Review of a nanobody series against ferrous iron transport protein A

The target is ferrous iron transport protein A from Clostridiaceae; the sequence shown may be one domain of it.

Target sequence: MKTLANLKPGQHGVVRELTAEGAVKQRFLDMGITRGVTITLERRAPFGDPLAVRLRGYSLSLRKDEAQKICLEDWT

Starting nanobody, the first reference: QVQLQESGGGLVQPGGSLRLSCAASGSISRYNVLGWYRQPPGKQREWVATILRGGQTIYADSVKGRFAISRDNAKNTVYLQMNDLKPEDTAVYYCNALRDTRDSWGQGTQVTVSS

The predicted pose of the binder on its target:
Amino acid sequence: MKTLANLKPGQHGVVRELTAEGAVKQRFLDMGITRGVTITLERRAPFGDPLAVRLRGYSLSLRKDEAQKICLEDWT
Amino acid sequence: QVQLQESGGGLVQPGGSLRLSCAASGSISRYNVLGWYRQPPGKQREWVATILRGGQTIYADSVKGRFAISRDNAKNTVYLQMNDLKPEDTAVYYCNALRDTRDSWGQGTQVTVSS
Repeated sequence: MKTLANLKPGQHGVVRELTAEGAVKQRFLDMGITRGVTITLERRAPFGDPLAVRLRGYSLSLRKDEAQKICLEDWT
Repeated sequence: QVQLQESGGGLVQPGGSLRLSCAASGSISRYNVLGWYRQPPGKQREWVATILRGGQTIYADSVKGRFAISRDNAKNTVYLQMNDLKPEDTAVYYCNALRDTRDSWGQGTQVTVSS
């Protein structure tokens, strides 16, 4: 299963599923991370965490463990 | 599905200000993401500003410090305050609203910055 955490900088995918539940899932939705959105990994911090991602034209910072809960399809 | 109507566009001199409004046909308090996009003449639509449900605002680098997005849930309206306008800000400005997985778009309002 491919997740946002598996992308390399410059790669993108379409959100298929969020495996987070409860308040964590709601936080993703409130940030615009929804099924069908295209997300691009822009870069990783020097220790591989956090990740800078782009969606809907704007950038967000995500922890690697958060990104592991964002399943993608149609990547790269 | 909410309907969105932008207003407040017009012709303005460089250095001037405009406030764009986006009136929604229903409650905006439940919308995850509200934002402004623009399409300059002959160019692709580009993102300008976003306000998230929790109140965080995010801006494109080209407008940071000059534009301010806000929302008034009581009036079901999203605003874009545009200050220190420049010719490159000339575009049709579109309001966007996301609820769950569904996007709604306005028809746009023209902003022209010309000396």

Every structure and every outcome below was computed, and no experiment stands behind any of them. Residues are numbered sequentially along each chain, not by an antibody scheme.

1. The first mutant carried V33L + L52V. Provided both mutations were present, the binder's hold on the target was predicted to loosen, so the reference stayed as it was. V33, in the binder's CDR1, had rested against the target's strand residue Y58, and L52, in CDR2, against helix residue M31. The mutant's modelled complex had no dependable arrangement, so its new contacts could not be read. Valine is smaller than leucine and may have filled the space beside M31 less well, but the two mutations were not separated.

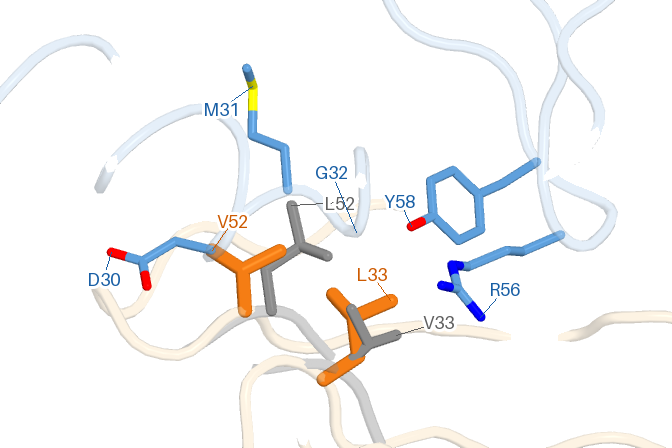
Close-up of V33L + L52V, with the old side chains in gray, the new ones in orange and target residues D30, M31, G32, R56 and Y58 in blue. The close-ups each come from a single predicted structure, whose polar contacts are dashed; the text counts only contacts that most of the models share.

2. The next mutant combined L52I in CDR2 with D100R in CDR3. The grip of this variant on the target was predicted to loosen, and the reference was kept. L52 had lain against the target's M31, while D100 only grazed the target's loop residue T34. D100R reversed a charge and L52I changed only the branching of a nonpolar side chain. No trustworthy placement emerged for either new residue, and the old contacts do not show which mutation did the harm.

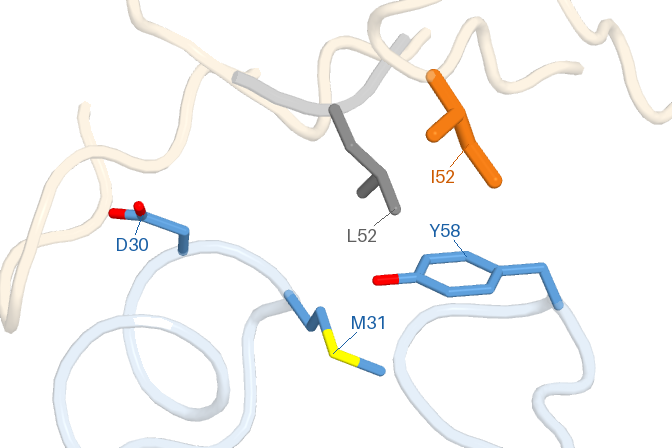
Close-up of L52I, with target residues D30, M31 and Y58.

3. D103F was a single mutation in CDR3. The complex formed by the target and this mutant was likely looser than with the reference, which remained in place. The binder's D103 had formed a salt bridge with R56, a loop residue of the target. Phenylalanine carries no charge and cannot make that pairing, which probably explains the result, although the mutant's own contacts could not be modelled with confidence.

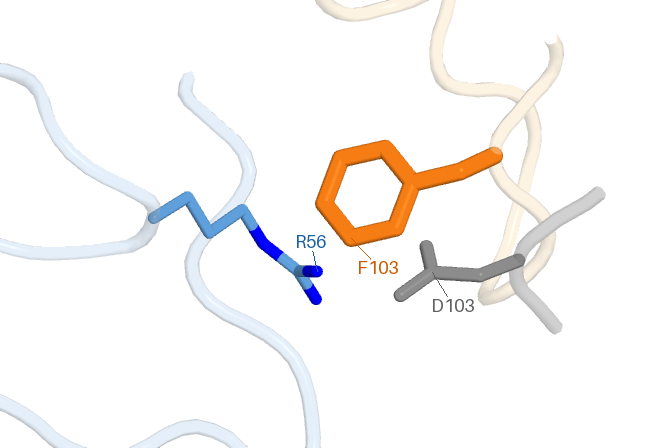
Close-up of D103F, with target residue R56.

4. L98I + D100G changed two CDR3 positions. The predicted consequence was weakened binding, and the reference did not change. L98 had packed against the target's R56, and D100 had made its slight contact with T34. Isoleucine is as nonpolar as leucine but branches closer to the backbone, so it may have fitted less well beside R56. The glycine mutation came along with it, however, and the variant's own position on the target stayed uncertain.

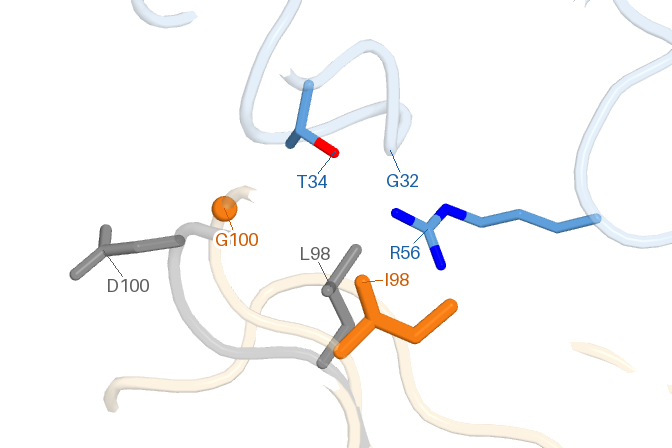
Close-up of L98I + D100G, laid onto the earlier design's pose, with target residues G32, T34 and R56.

5. L98K + D103S altered both of the CDR3 residues that met the target's R56. With the two mutations present, the binder's hold was expected to loosen, and the reference carried on. L98 had offered R56 a nonpolar surface and D103 a salt bridge. The mutant put a positive lysine and an uncharged serine there instead, so losing the negative partner for R56 is a likely cause. How the new side chains sat could not be resolved, and their effects cannot be divided.

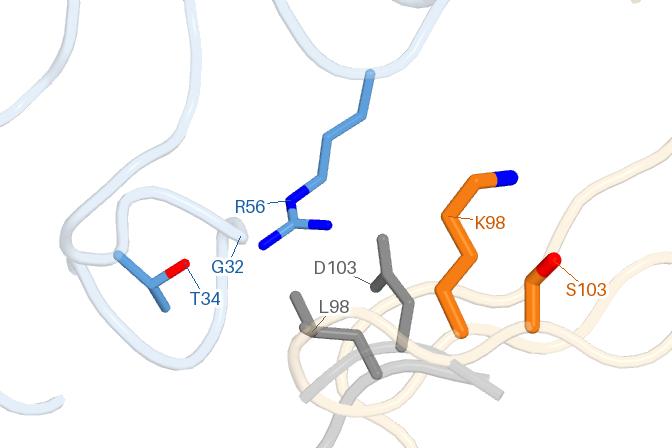
Close-up of L98K + D103S, with target residues G32, T34 and R56.

6. L52F was tested alone in CDR2. The grip of this mutant on the target was predicted to tighten, and it became the new reference. Where L52 had touched only M31, F52 lay against both M31 and Y58 of the target. The neighboring binder residue R53 lost its packing against the target's D30 in the model. The larger aromatic ring probably helped by covering more of the target's nonpolar surface.

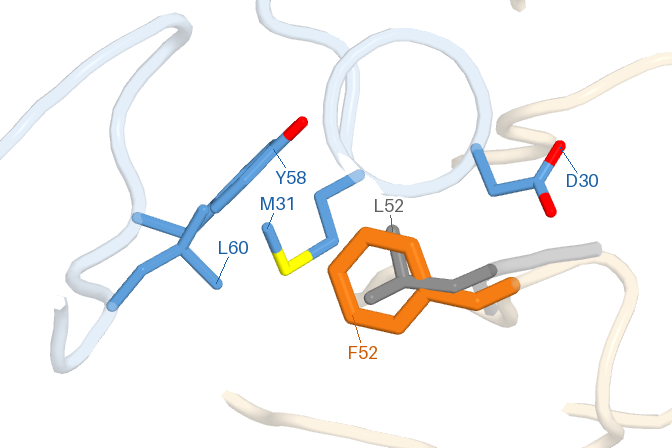
Close-up of L52F, with target residues D30, M31, Y58 and L60.

7. L98P replaced the CDR3 leucine with proline. The complex formed by the target and this mutant was likely looser than with the reference, which was retained. In that reference, L98 lay against the target's loop residues G32 and R56. Proline is smaller and holds the backbone more rigidly, so it may have disturbed the loop. The model gave no reliable view of where P98 ended up.

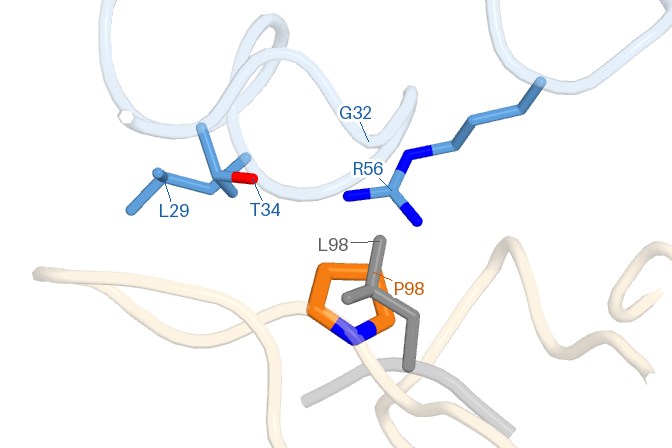
Close-up of L98P, with target residues L29, G32, T34 and R56.

8. I58L exchanged one nonpolar side chain for another of the same size at the end of CDR2. The predicted consequence was strengthened binding, and the mutant replaced the reference. Both I58 and L58 rested against the target's Y58, so the listed contacts do not explain the gain. The different branching of leucine may simply have suited the tyrosine's surface better.

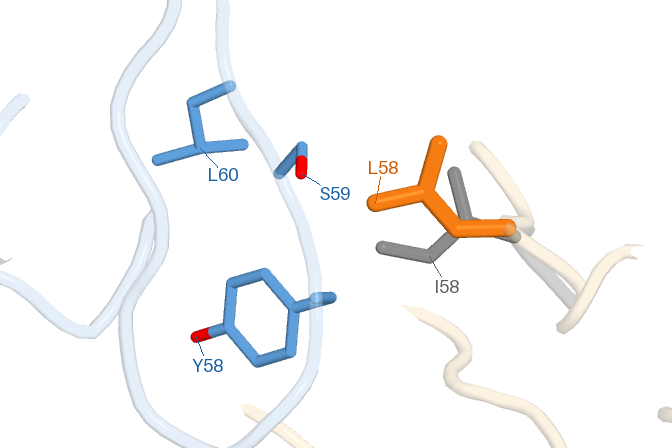
Close-up of I58L, with target residues Y58, S59 and L60.

9. F52I + L98D changed one residue in CDR2 and one in CDR3. Provided both were present, the binder's hold was predicted to loosen markedly, and the reference stood. F52 had covered the target's M31 and Y58, and L98 had packed on R56. An acid at 98 might have been expected to attract R56, yet that did not rescue the mutant. The loss of nonpolar bulk at both sites is a plausible reason, though no firm arrangement was modelled and neither mutation can be blamed alone.

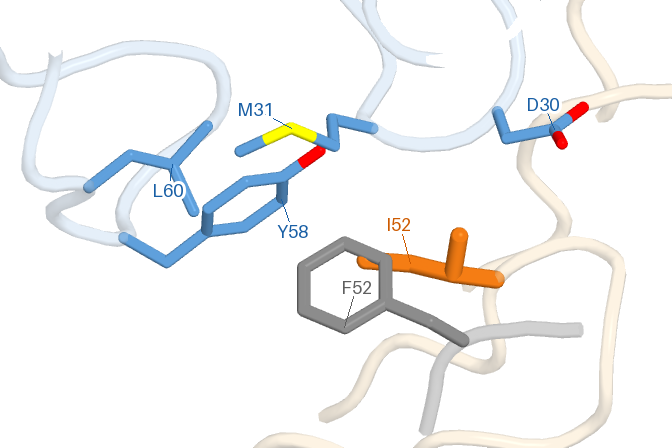
Close-up of F52I, with target residues D30, M31, Y58 and L60.

10. F52H + L98E touched the same two binder positions. The grip of this mutant on the target was predicted to loosen greatly, leaving the reference unchanged. Again the contacts at stake were those of F52 with M31 and Y58 and of L98 with R56. Histidine is aromatic but smaller and more polar than phenylalanine, and glutamate is charged, so both sites lost nonpolar character, a likely cause. The model could not place either new side chain securely.

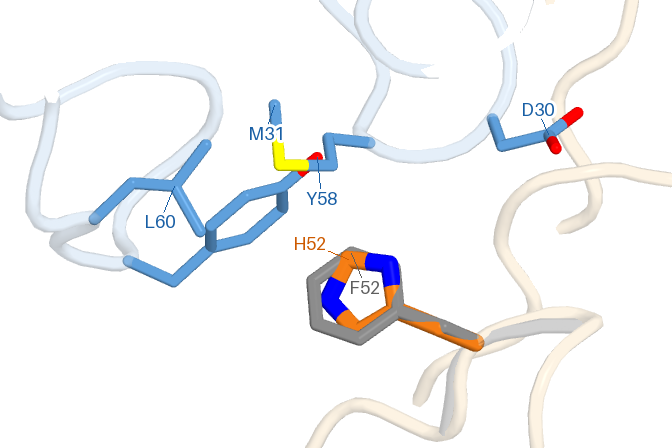
Close-up of F52H, laid onto the earlier design's pose, with target residues D30, M31, Y58 and L60.

11. T50Q stood alone, at the start of CDR2. The complex formed by the target and this mutant was likely much looser than with the reference, which was kept. T50 had sat against the target's Y58. Glutamine is longer than threonine and probably crowded that spot, though the mutant's contacts remained unresolved in the model.

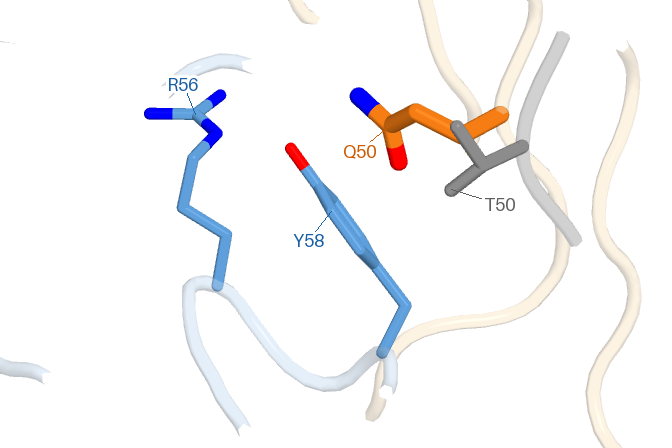
Close-up of T50Q, with target residues R56 and Y58.

12. T101D + D103E made two changes in CDR3. The predicted consequence was greatly strengthened binding, and this mutant became the reference. T101 had only brushed the target's loop residues T34 and R35, whereas D101 packed against T34. E103 kept the salt bridge with R56 that D103 had made. A hydrogen bond from the side chain of the binder's N32 to the backbone of the target's L29 disappeared. An added negative charge near the target's arginines may explain the gain, but the two mutations arrived together and the credit cannot be assigned.

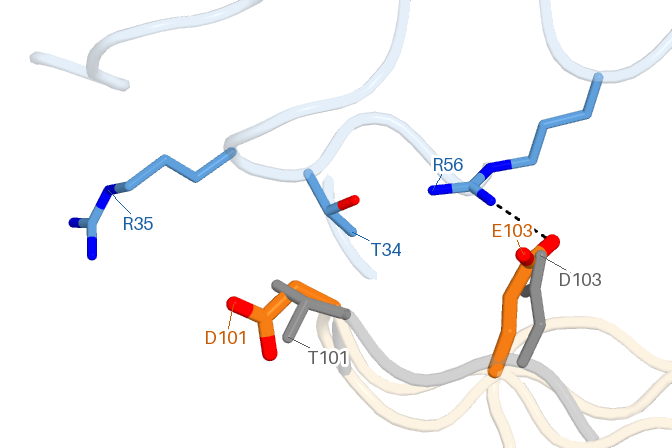
Close-up of T101D + D103E, with target residues T34, R35 and R56.

13. N32S + D100L paired a CDR1 mutation with one in CDR3. With both present, the binder's hold was predicted to stay about the same, and the reference was not replaced. N32 had packed against the target's helix residues L29 and D30 and hydrogen-bonded to D30; S32 kept only the packing on D30. D100 had grazed L29 and T34, and L100 grazed T34 alone. Contacts were lost without a predicted cost, and the pairing could be hiding opposite effects.

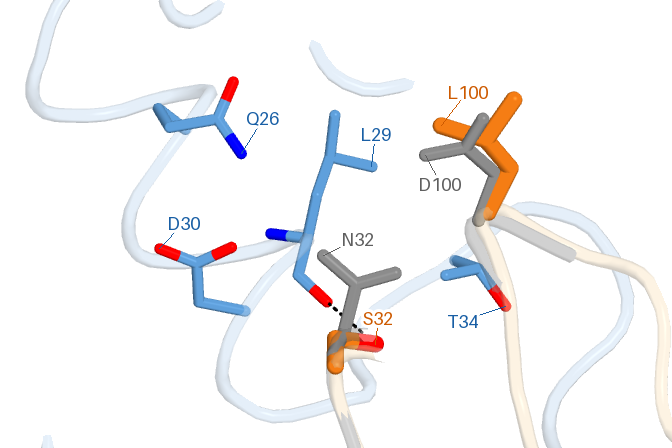
Close-up of N32S + D100L, with target residues Q26, L29, D30 and T34.

14. D100Q tested that CDR3 position by itself. The grip of this mutant on the target was predicted to loosen, and the reference continued. D100 had lightly touched L29 and T34, and Q100 touched only T34. Losing the brush with L29 is a poor explanation, because L100 had lost it too, in a mutant that held level. The contacts therefore leave this result unexplained.

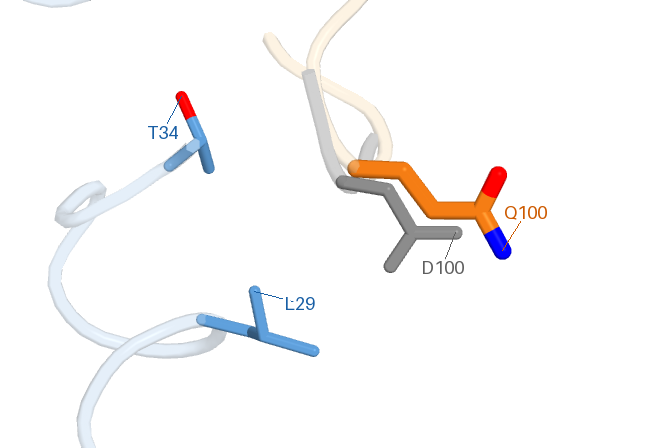
Close-up of D100Q, with target residues L29 and T34.

15. R53V + L98N joined a CDR2 mutation to a CDR3 one. The complex formed by the target and this mutant was likely far looser than with the reference, which stayed. R53 had formed a salt bridge with the target's D30; V53 only packed against it. L98 had rested on G32 and R56, while N98 kept to R56 and added a hydrogen bond there. The backbone of the binder's D100 also gained a hydrogen bond to T34. Those new bonds did not compensate, perhaps because the charge pairing with D30 was gone, but the two mutations were not tested apart.

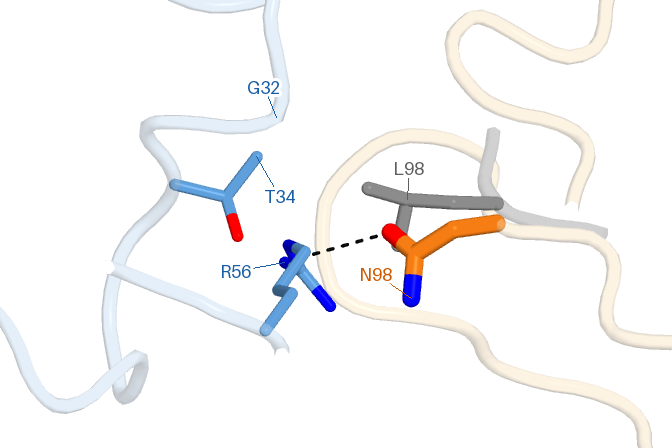
Close-up of L98N, with target residues G32, T34 and R56.

16. V33D + L58S altered CDR1 and the end of CDR2. The predicted consequence was severely weakened binding, and the reference was untouched. V33 and L58 had both lain against the target's Y58. Replacing two nonpolar side chains with a charged and a polar one probably spoiled that surface. No secure placement was modelled, and the damage cannot be split between them.

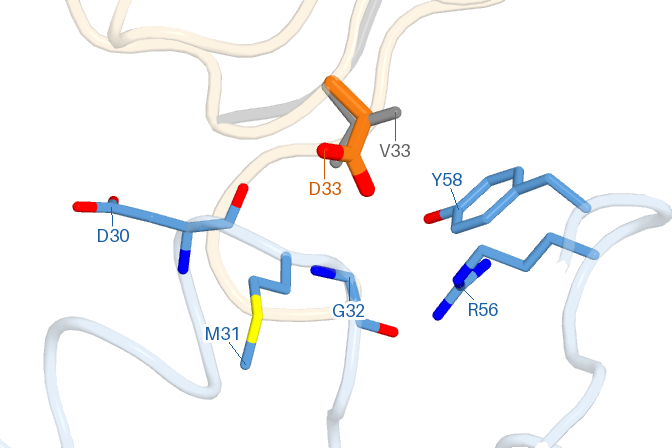
Close-up of V33D, laid onto the earlier design's pose, with target residues D30, M31, G32, R56 and Y58.

17. T50S + G54L changed two CDR2 positions. Provided both were present, the binder's hold was predicted to tighten, and this mutant took over as the reference. T50 had packed on the target's Y58, which S50 only skimmed. G54 had no steady contact, and L54 lightly touched D30. Meanwhile F52 reached the target's strand residue L60, and R53 packed on D30 besides keeping its salt bridge. These gains by neighboring residues may account for the improvement, though which mutation brought them is unknown.

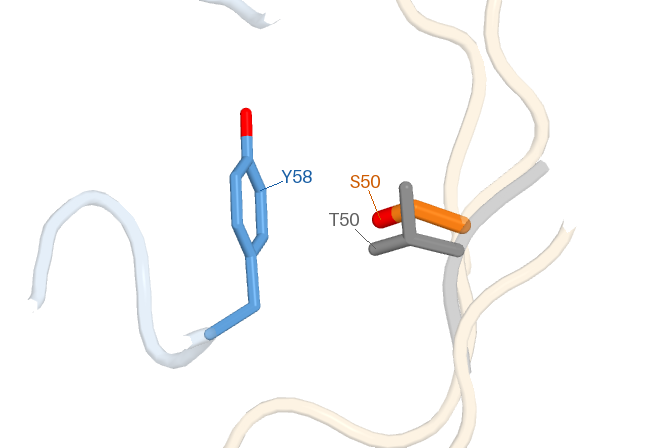
Close-up of T50S, with target residue Y58.

18. D101E lengthened an acidic side chain in CDR3. The grip of this mutant on the target was predicted neither to tighten nor to loosen, so the reference remained. D101 had packed against the target's R35; E101 did the same and added a salt bridge with it. Why the extra pairing brought no predicted gain is not clear from the contacts.

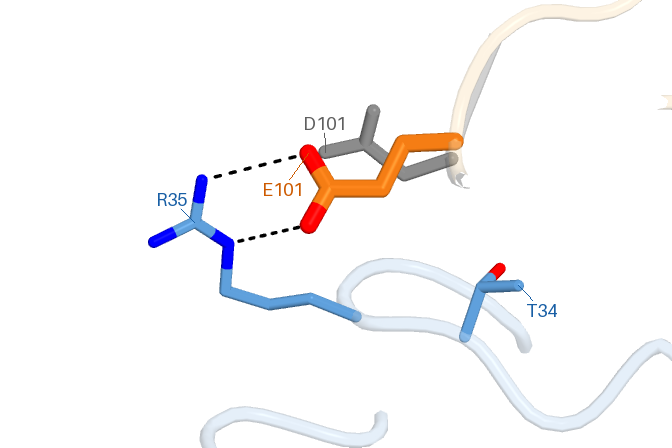
Close-up of D101E, with target residues T34 and R35.

The overall best was therefore the mutant from paragraph 17, which carries L52F, I58L, T101D, D103E, T50S and G54L and was predicted to bind far more strongly than the starting nanobody.

Final sequence: QVQLQESGGGLVQPGGSLRLSCAASGSISRYNVLGWYRQPPGKQREWVASIFRLGQTLYADSVKGRFAISRDNAKNTVYLQMNDLKPEDTAVYYCNALRDDRESWGQGTQVTVSS

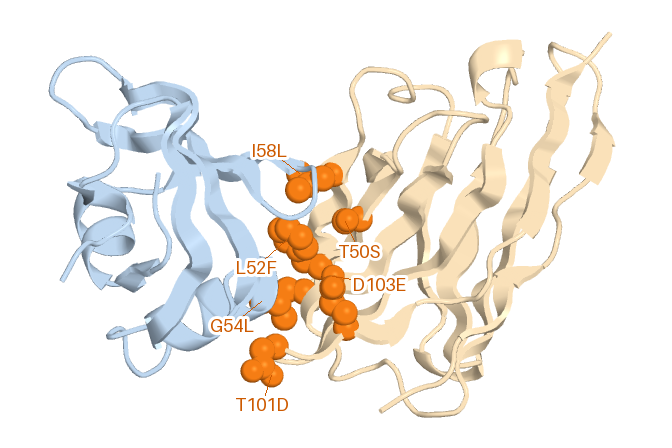
The whole final complex, with the target in pale blue, the binder in pale orange and the side chains that differ from the start as orange spheres.

The predictions favor a binder that sets a nonpolar CDR2 surface against the target's Y58 and M31. Position 52 carries much of this and favors phenylalanine; valine, isoleucine and histidine all appeared in weaker mutants, though always with a second mutation. Position 58 favors leucine over isoleucine. Position 50 seems to need a small side chain, since glutamine alone was costly, while serine was accepted alongside G54L. Valine is the safest choice at 33, although its replacements were never tested alone.

Around the target's R56, the predictions favor leucine at 98 and an acid at 103. Proline at 98 was harmful by itself, and isoleucine, lysine, aspartate, glutamate and asparagine all fell short in combinations. At 103, phenylalanine alone weakened the predicted complex, and glutamate kept the salt bridge. An acid at 101, near R35, is also favored, with aspartate and glutamate about equal.

R53 is worth keeping for its charge pairing with the target's D30, though the evidence against valine is shared with L98N. Position 32 looks more tolerant, with the same caution about pairing. Position 100 is best left as aspartate: glutamine alone was worse, for reasons the contacts do not reveal. Above all, the predictions advise against putting polar or charged groups where the binder meets Y58 and M31, and against removing the acid that faces R56.